# Design review: a nanobody against Q9YBD5

The nanobody covers a mixed surface of helices and loops on its target, the protein with UniProt accession Q9YBD5. Exposed hydrophobic side chains lie there among acidic and basic ones. All structures and binding effects described here are inferred by computation, not observed.

Target sequence: MEGEGLLVRKIRSGVVIDHIPPGRAFTMLKALGLLPPRGYRWRIAVVINAESSKLGRKDILKIEGYKPRQRDLEVLGIIAPGATFNVIEDYKVVEKVKLKLPEESQGVLRCPNPTCITRKEREKAVSKMVLVSQDPPAYRCVYCGTTVMGDEIHDLISP

Starting nanobody: EVQLVESGGGVVQPGGSLRLSCAASGFTFSEYAMSWVRQAPGKGPEWVSSIYSSGGRTLYADSVKGRFTISRDNSKNTLYLQMNSLRPEDTALYYCAKDFYSWEKFDYSSQGTLVTVSS

Here is the predicted structure of the unmutated complex.
């Protein structure tokens, strides 16, 4: 049943992300480029710390009229693996995807090493990070070997 | 509009200490990693230190490890750099930057804060 508790009304079209681990909804907005001030152009509903039979507690994100790019599914999977991504058209779920950690990320996760070849714009090297652990999540840069894990990964998402 | 205002610089003798501050506004500070960058007269920018958005992990240039400590207070939208055991080669204009430092992405939109270390 949609709209339980403090949830907002159904959206006609856009994206609903459900089963977000508590505390990650704003990280998702940042990664999609939708935090204020840019996010002011979008009708966005954020539900924080709702009850969840699946997780105990969850965040929910509704973005009206948003059409996600292929890259956005990768980004969201990095932030909230296991969350449910719903595409809405004409008030109906037309696509449902369980988000997961990508096995590799090219151009999405940046390497934090300031001396990495991928941080040198002149070199034109695109970052490539490979998954080396699911739990805790961890990625390794293929160029310099730097490994990042846990919540630190979220800081590395390219805008 | 992103605004970063540095303060806390000054003139100090070798071996002395200073604490720099960076007041941030116009963006959601707690969601971004932050960096300190310095520029000595006549030289290009040099990365000094970075801190992850949570404040849990820090990175330092080899030249400052053990002497400088980066920190942040997300409730005050403020970034700090505690500089101890200062040396003449630390003399520079210090800037804070949103996100991790990239030498090609550094934007000198702020004025920085000047640190002069001399006897």
């Amino acid at each position: 049943m949609e709209g339980e508790g403090l949830l907002v009304r159904k959206i006609r079209s856009g994206v609903v992300i459900d089963h977000i681990p508590p505390g990650r909804a704003f990280t998702m907005l940042k990664a999609l480029g939708l935090l204020p001030p840019r996010g002011y152009r979008w009708r966005i509903a954020v539900v924080i710390n709702a009850e969840s039979s699946k997780l105990g507690r969850k965040d929910i994100l509704k973005i009206e009229g948003y059409k996600p790019r292929q890259r956005d599914l990768e980004v969201l999977g990095i932030i909230a693996p296991g969350a449910t991504f719903n595409v809405i058209e004409d008030y109906k779920v037309v696509e449902k995807v369980k988000l997961k950690l990508p096995e590799e990320s090219q151009g999405v996760l940046r390497c934090p090493n300031p001396t990495c070849i991928t941080r040198k714009e002149r070199e034109k090297a695109v970052s490539k990070m490979v998954l080396v652990s699911q739990d805790p999540p961890a990625y390794r840069c293929v160029y310099c070997g730097t490994t990042v894990m846990g919540d630190e990964i979220h800081d590395l998402i390219s805008p | 509009e992103v605004q970063l205002v540095e303060s806390g610089g000054g003139v100090v003798q070798p071996g002395g200490s200073l604490r720099l501050s960076c007041a941030a506004s116009g963006f959601t500070f707690s969601e971004y990693a932050m960096s300190w960058v310095r520029q000595a007269p006549g030289k290009g920018p040099e990365w000094v230190s970075s801190i992850y958005s949570s404040g849990g992990r820090t990175l330092y240039a080899d030249s400052v490890k053990g002497r400088f400590t980066i920190s942040r207070d997300n409730s005050k939208n403020t970034l700090y750099l505690q500089m101890n055991s200062l040396r003449p080669e630390d003399t520079a204009l210090y800037y804070c930057a949103k996100d991790f430092y990239s030498w090609e992405k550094f934007d000198y939109s702020s004025q920085g804060t000047l640190v002069t270390v001399s006897s």

Numbering is sequential along each chain and follows no antibody scheme. Initially, the binder's CDR1 loop meets target Lys30 and Leu35, CDR2 meets Glu152 and Asp155, and CDR3 meets Arg110, Arg119 and Lys120. Each mutant is built from, and compared with, the working design, the best so far.

## 1. Ser102 and Lys105

Proline in place of Ser102 and histidine in place of Lys105 are predicted to be tolerated, without gain. Binder Ser102 only grazes target Arg119, and neither new CDR3 residue holds a contact, so little appears to be at stake. The starting design stays.

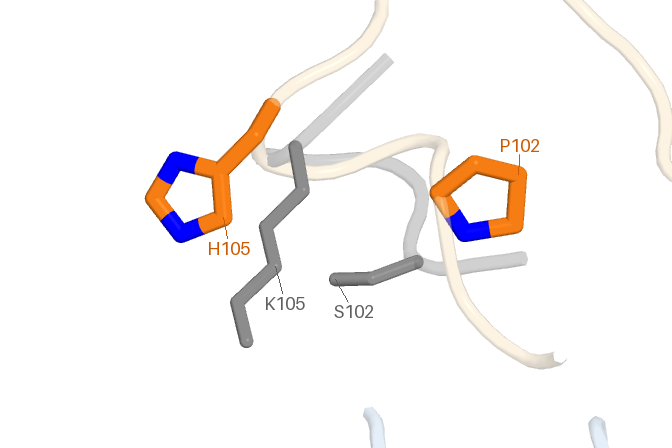
Pro102 and His105 (orange) overlay the old side chains (gray), with no target residue (blue in other close-ups) near enough to draw. These views use one predicted model apiece and draw its polar contacts as dashes; the text counts only contacts that most of the models share.

## 2. Thr28 and Glu31

With isoleucine in place of Thr28 and aspartate in place of Glu31, computed binding goes down sharply. Both original residues rest against target Leu35, and Glu31 also engages target Lys30. Shortening the glutamate may matter, but this discarded mutant has no reliable pose to show which change is responsible.

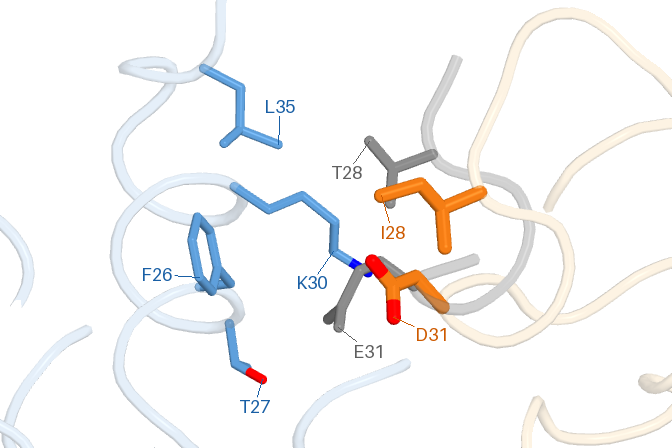
The changes to Ile28 and Asp31, with target Phe26, Thr27, Lys30 and Leu35.

## 3. Asp99 and Lys105

Serine in place of Asp99, with histidine in place of Lys105, is predicted to be severely damaging and is dropped. Binder Asp99 forms a salt bridge with target Arg110 that neutral serine cannot reproduce. The mutant's placement is uncertain, but the earlier tolerance of His105 makes Ser99 the likelier cause.

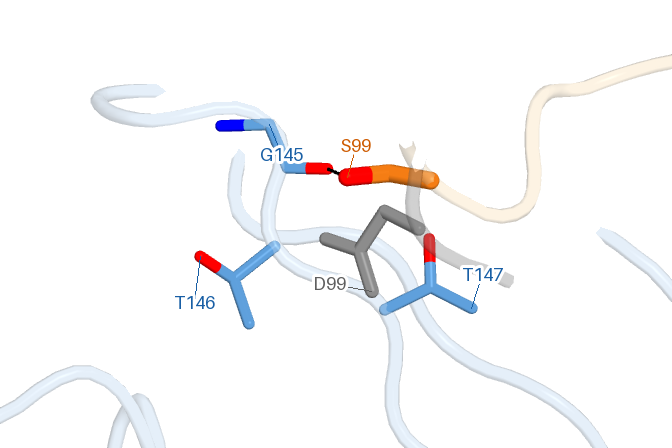
Ser99 overlaid with the old Asp99, beside target Gly145, Thr146 and Thr147.

## 4. Thr28

Leucine in place of Thr28 makes computed binding go up, giving a new working design. The side chain shifts from target Leu35 to Phe26, whose ring plausibly suits a longer, nonpolar partner. Binder Glu31 also gains packing against target Thr27, and binder Trp103 against target Pro114.

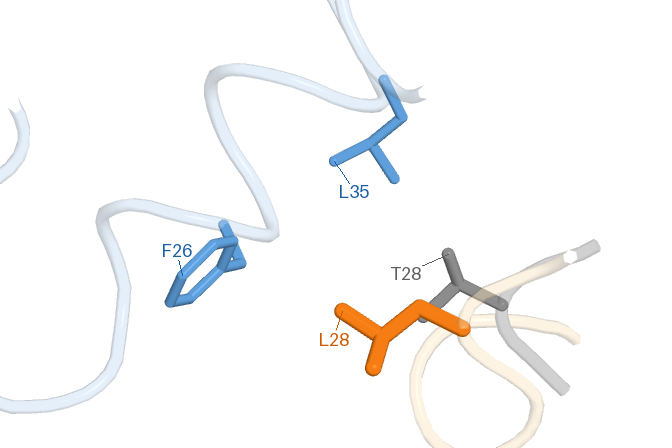
Leucine in place of Thr28, with target Phe26 and Leu35.

## 5. Leu28, Asp107 and Tyr108

The mutant with tryptophan in place of Leu28, serine in place of Asp107 and arginine in place of Tyr108 is expected to be a stronger binder and is carried forward. The broad indole spans both target Phe26 and Leu35, although binder Trp103 leaves target Pro114. Positions 107 and 108 make no lasting contact, so tryptophan is a plausible but unisolated contributor.

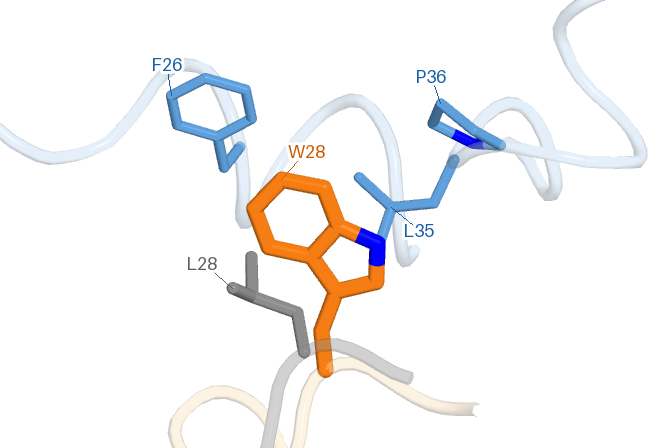
Tryptophan in place of Leu28, with target Phe26, Leu35 and Pro36.

## 6. Trp28 and Lys105

Computed binding goes down with histidine in place of both Trp28 and Lys105. The smaller, more polar ring at 28 only brushes target Phe26 and Leu35, while position 105 remains marginal to target Glu121. Lost hydrophobic packing is the likely cost, despite added contacts from binder Glu31. Neither change is kept.

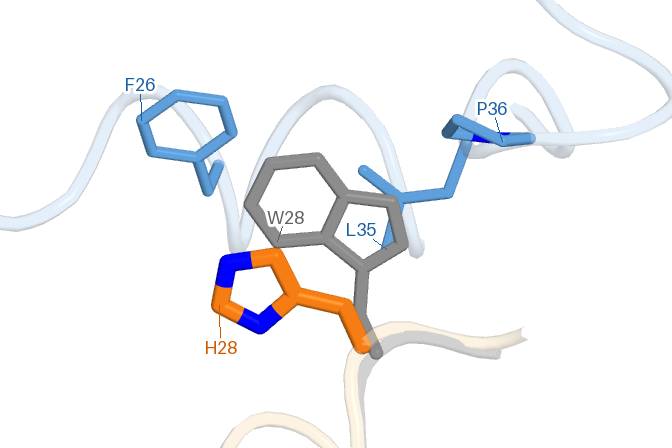
Histidine in place of Trp28, with target Phe26, Leu35 and Pro36.

## 7. Ala33 and Lys105

Glycine in place of Ala33, with histidine in place of Lys105, is predicted to be probably damaging and is set aside. The alanine methyl lies against target Asp155, which glycine scarcely reaches. Binder Phe100 also loses that aspartate and binder Tyr52 loses target Val148, suggesting that the methyl supports nearby packing.

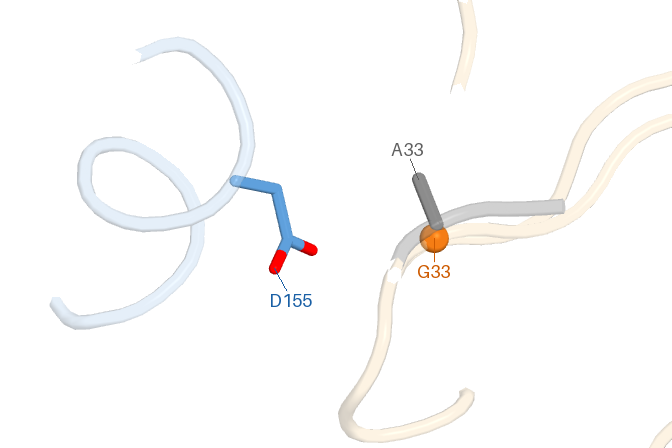
Glycine in place of Ala33, with target Asp155.

## 8. Ser102, Phe106 and Ser107

Asparagine in place of Ser102, histidine in place of Phe106 and aspartate in place of Ser107 are expected to give a slightly weaker binder. Only Asn102 approaches the target, grazing Arg119. Elsewhere, contacts form with target Arg110 and Arg119 while packing against Thr27, Val148 and Pro112 disappears, perhaps an unfavorable trade. The working design stands.

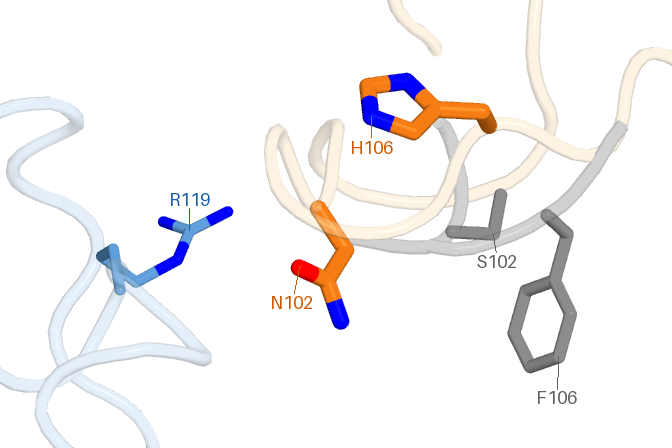
Asn102 and His106 overlaid with the old side chains, near target Arg119.

## 9. Gly26, Phe106 and Ser107

With glutamate in place of Gly26, histidine in place of Phe106 and aspartate in place of Ser107, computed binding goes up slightly. All three are adopted. Binder Glu26 merely skims target Pro37 and the others hold no contact, so the interface does not explain the gain.

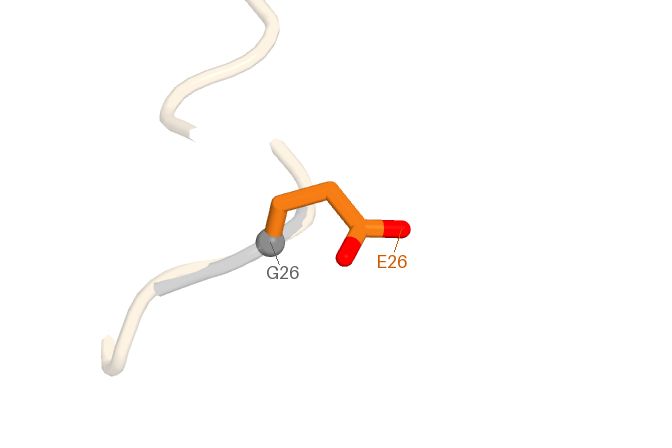
Glutamate in place of Gly26, with no target residue near enough to draw.

## 10. Tyr52, Gly56 and Arg57

Histidine in place of Tyr52, lysine in place of Gly56 and tryptophan in place of Arg57 are predicted to be highly damaging. In the working design, which stays, Tyr52 lies against target Glu152 and Asp155, and binder Arg57 pairs its charge with Glu152. Replacing both may dismantle a CDR2 anchor, though no dependable pose emerges.

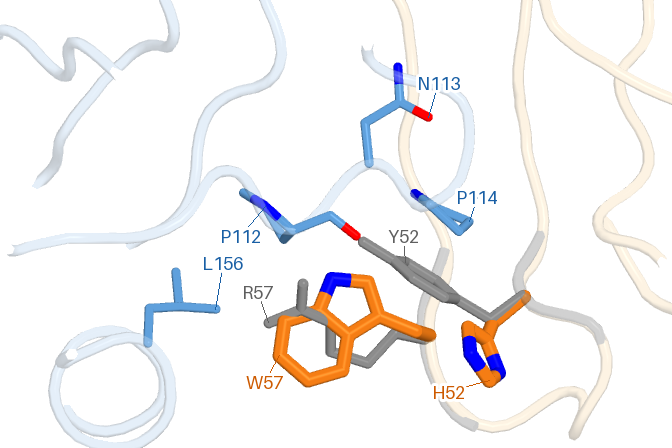
His52 and Trp57 overlaid with the old side chains, near target Pro112, Asn113, Pro114 and Leu156.

## 11. Tyr52 and Ser54

Computed binding goes down steeply with arginine in place of Tyr52 and lysine in place of Ser54, and both are rejected. Positive charge might seem suited to target Glu152, which binder Ser54 grazes, yet the mutant cannot be placed reliably. Charge may be a poor substitute for the tyrosine's ring packing.

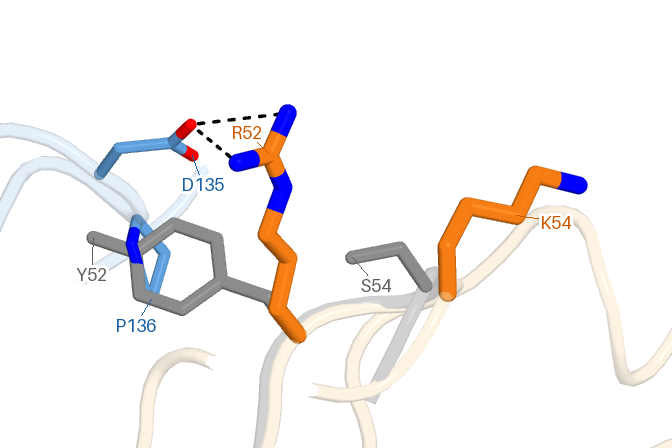
Arg52 and Lys54 overlaid with the old side chains, near target Asp135 and Pro136.

## 12. Glu26 and Lys98

Glycine in place of Glu26 and alanine in place of Lys98 are expected to yield a weaker binder and are not kept. A faint contact with target Pro37 goes, and binder Phe100 leaves target Asp155, although other contacts appear. Lys98 has no stable target partner, so any role is presumably indirect, perhaps supporting CDR3 from its base.

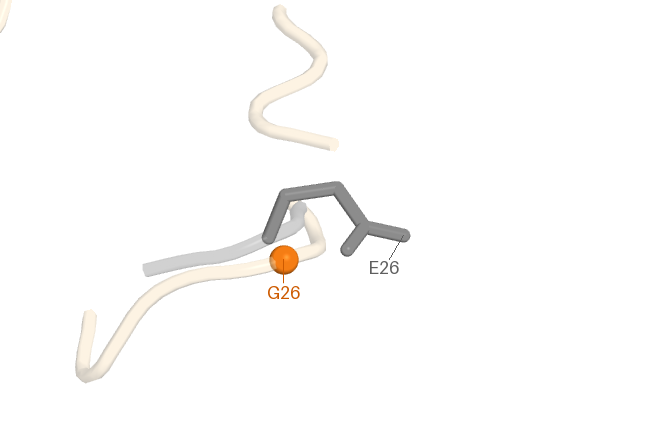
Glycine in place of Glu26, with no target residue close enough to show.

## 13. Glu26, Leu59 and Arg108

Glycine in place of Glu26, methionine in place of Leu59 and leucine in place of Arg108 are predicted to be slightly advantageous and enter the working design. Binder Met59 sits against target Pro112, as leucine does, while Gly26 and Leu108 hold no contact. Flexible methionine may fit the proline better, but the contacts leave this unsettled.

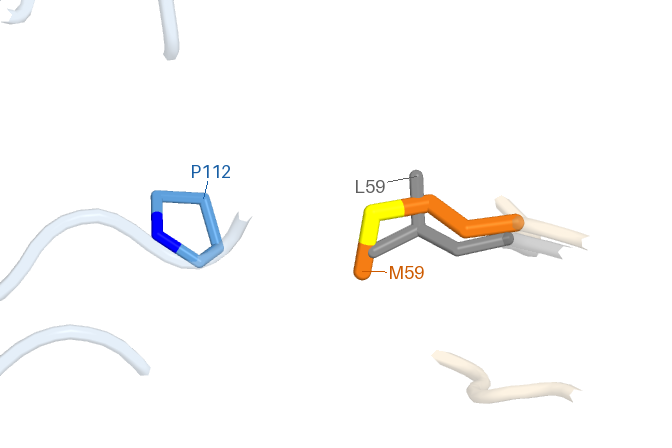
Methionine in place of Leu59, with target Pro112.

## 14. Tyr32, Ser53 and Arg57

A far weaker binder is expected from histidine in place of Tyr32, tyrosine in place of Ser53 and glutamine in place of Arg57. The originals respectively pack against target Lys30, hydrogen-bond to Asp155 and form a salt bridge with Glu152. Without a trustworthy pose, added bulk at 53, lost charge at 57 and the smaller ring at 32 all remain suspects. None is retained.

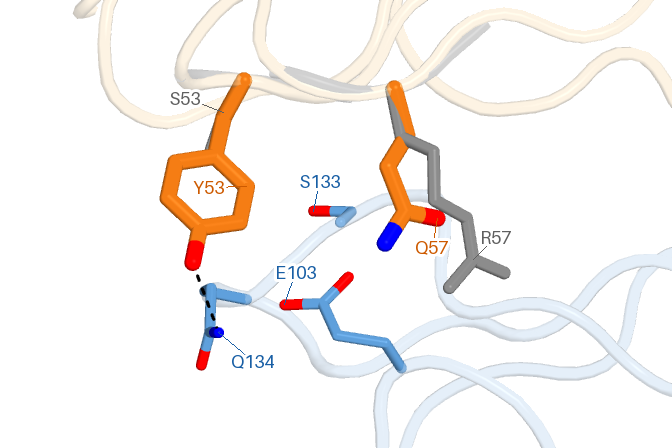
Tyr53 and Gln57 overlaid with the old side chains, near target Glu103, Ser133 and Gln134.

## 15. Phe27, Gly55 and Leu108

Computed binding holds about level with tyrosine in place of Phe27, serine in place of Gly55 and arginine in place of Leu108. Only Ser55 engages the target, adding a hydrogen bond to Glu152. The binder's Ala33 backbone bonds to target Asp155, but its Trp28 loses target Leu35. The working design is unchanged.

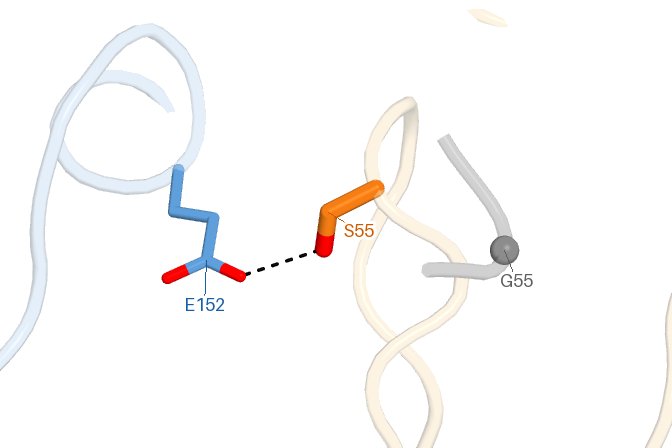
Ser55 overlaid with the old Gly55, beside target Glu152.

## 16. Leu108

Arginine in place of Leu108, alone, is predicted to be tolerated but is not adopted. Neither residue holds a target contact. Shifts elsewhere, including a hydrogen bond from binder Trp28 to the target's Pro36 backbone and binder Lys98 nearing like-charged target Arg38, bring no net benefit. Leu108 therefore seems unlikely to explain mutant 13.

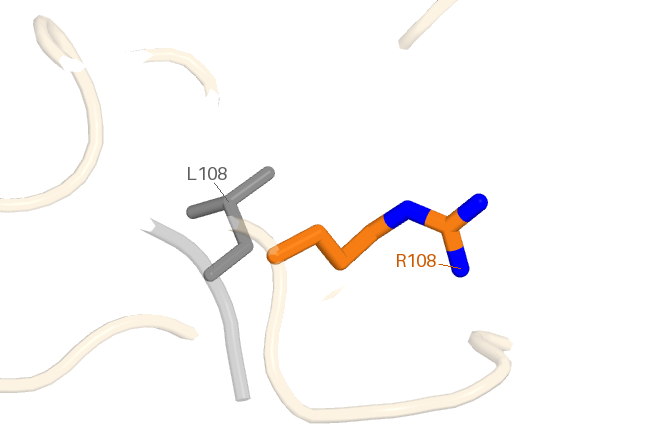
Arginine in place of Leu108, with no target residue near enough to draw.

## 17. Gly55 and Lys105

Serine in place of Gly55 and arginine in place of Lys105 leave computed binding essentially unchanged, and neither is kept. Binder Ser55 again hydrogen-bonds to target Glu152, while Arg105 only brushes target Pro159. The new bond may simply repay the cost of displacing water.

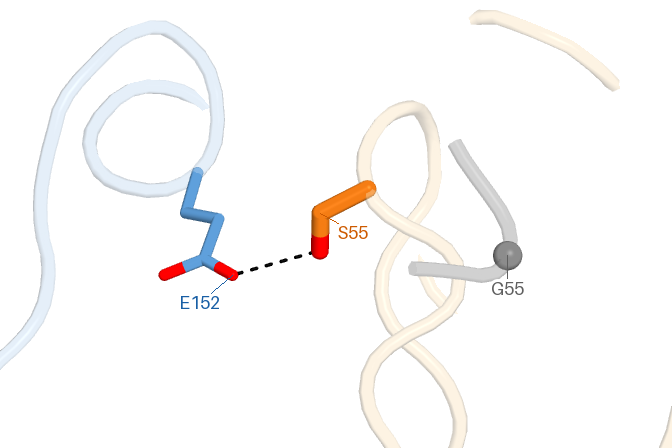
Serine in place of Gly55, overlaid with the old binder, beside target Glu152.

## The final design

Mutant 13 is the best overall and is expected to be a far stronger binder than the start, with a confidently modelled interface. It carries tryptophan in place of Thr28, methionine in place of Leu59, histidine in place of Phe106 and leucine in place of Tyr108.

Final sequence: EVQLVESGGGVVQPGGSLRLSCAASGFWFSEYAMSWVRQAPGKGPEWVSSIYSSGGRTMYADSVKGRFTISRDNSKNTLYLQMNSLRPEDTALYYCAKDFYSWEKHDLSSQGTLVTVSS

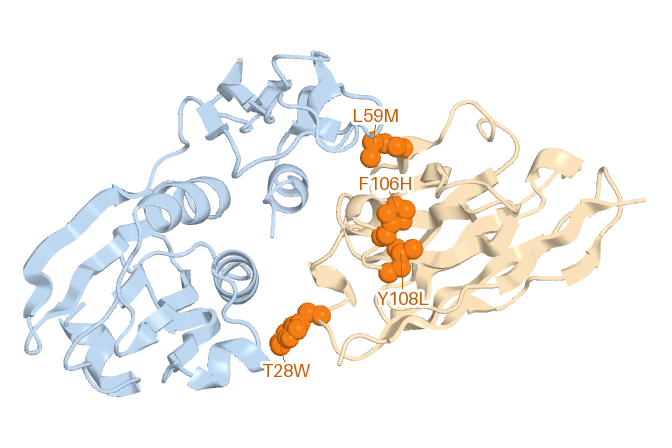
The final complex, with the target pale blue, the binder pale orange and side chains that differ from the start as orange spheres.

## What this target wants

The predictions favor a large hydrophobic side chain at binder position 28, covering target Phe26 and Leu35, with binder Glu31 and Tyr32 holding target Thr27 and Lys30. Around target Glu152 and Asp155, they favor the binder's small Ala33, aromatic Tyr52, hydrogen-bonding Ser53 and positive Arg57.

Nonpolar binder residues cover the target's prolines: Trp47 on Pro114, and Met59 and Phe100 on Pro112. Binder Tyr101 and acidic Glu104 engage target Arg110 and Arg119. Binder Lys98 and Asp99 seem worth preserving, although neither holds a steady contact in the final model.

The predictions disfavor histidine at 28, probably glycine at 33, and the combinations that replace Glu31, Tyr52 or Arg57, even when they add positive charge near the acidic patch. Positions 55, 105 and 108 accept some variation, but an extra hydrogen bond from 55 brings no computed gain.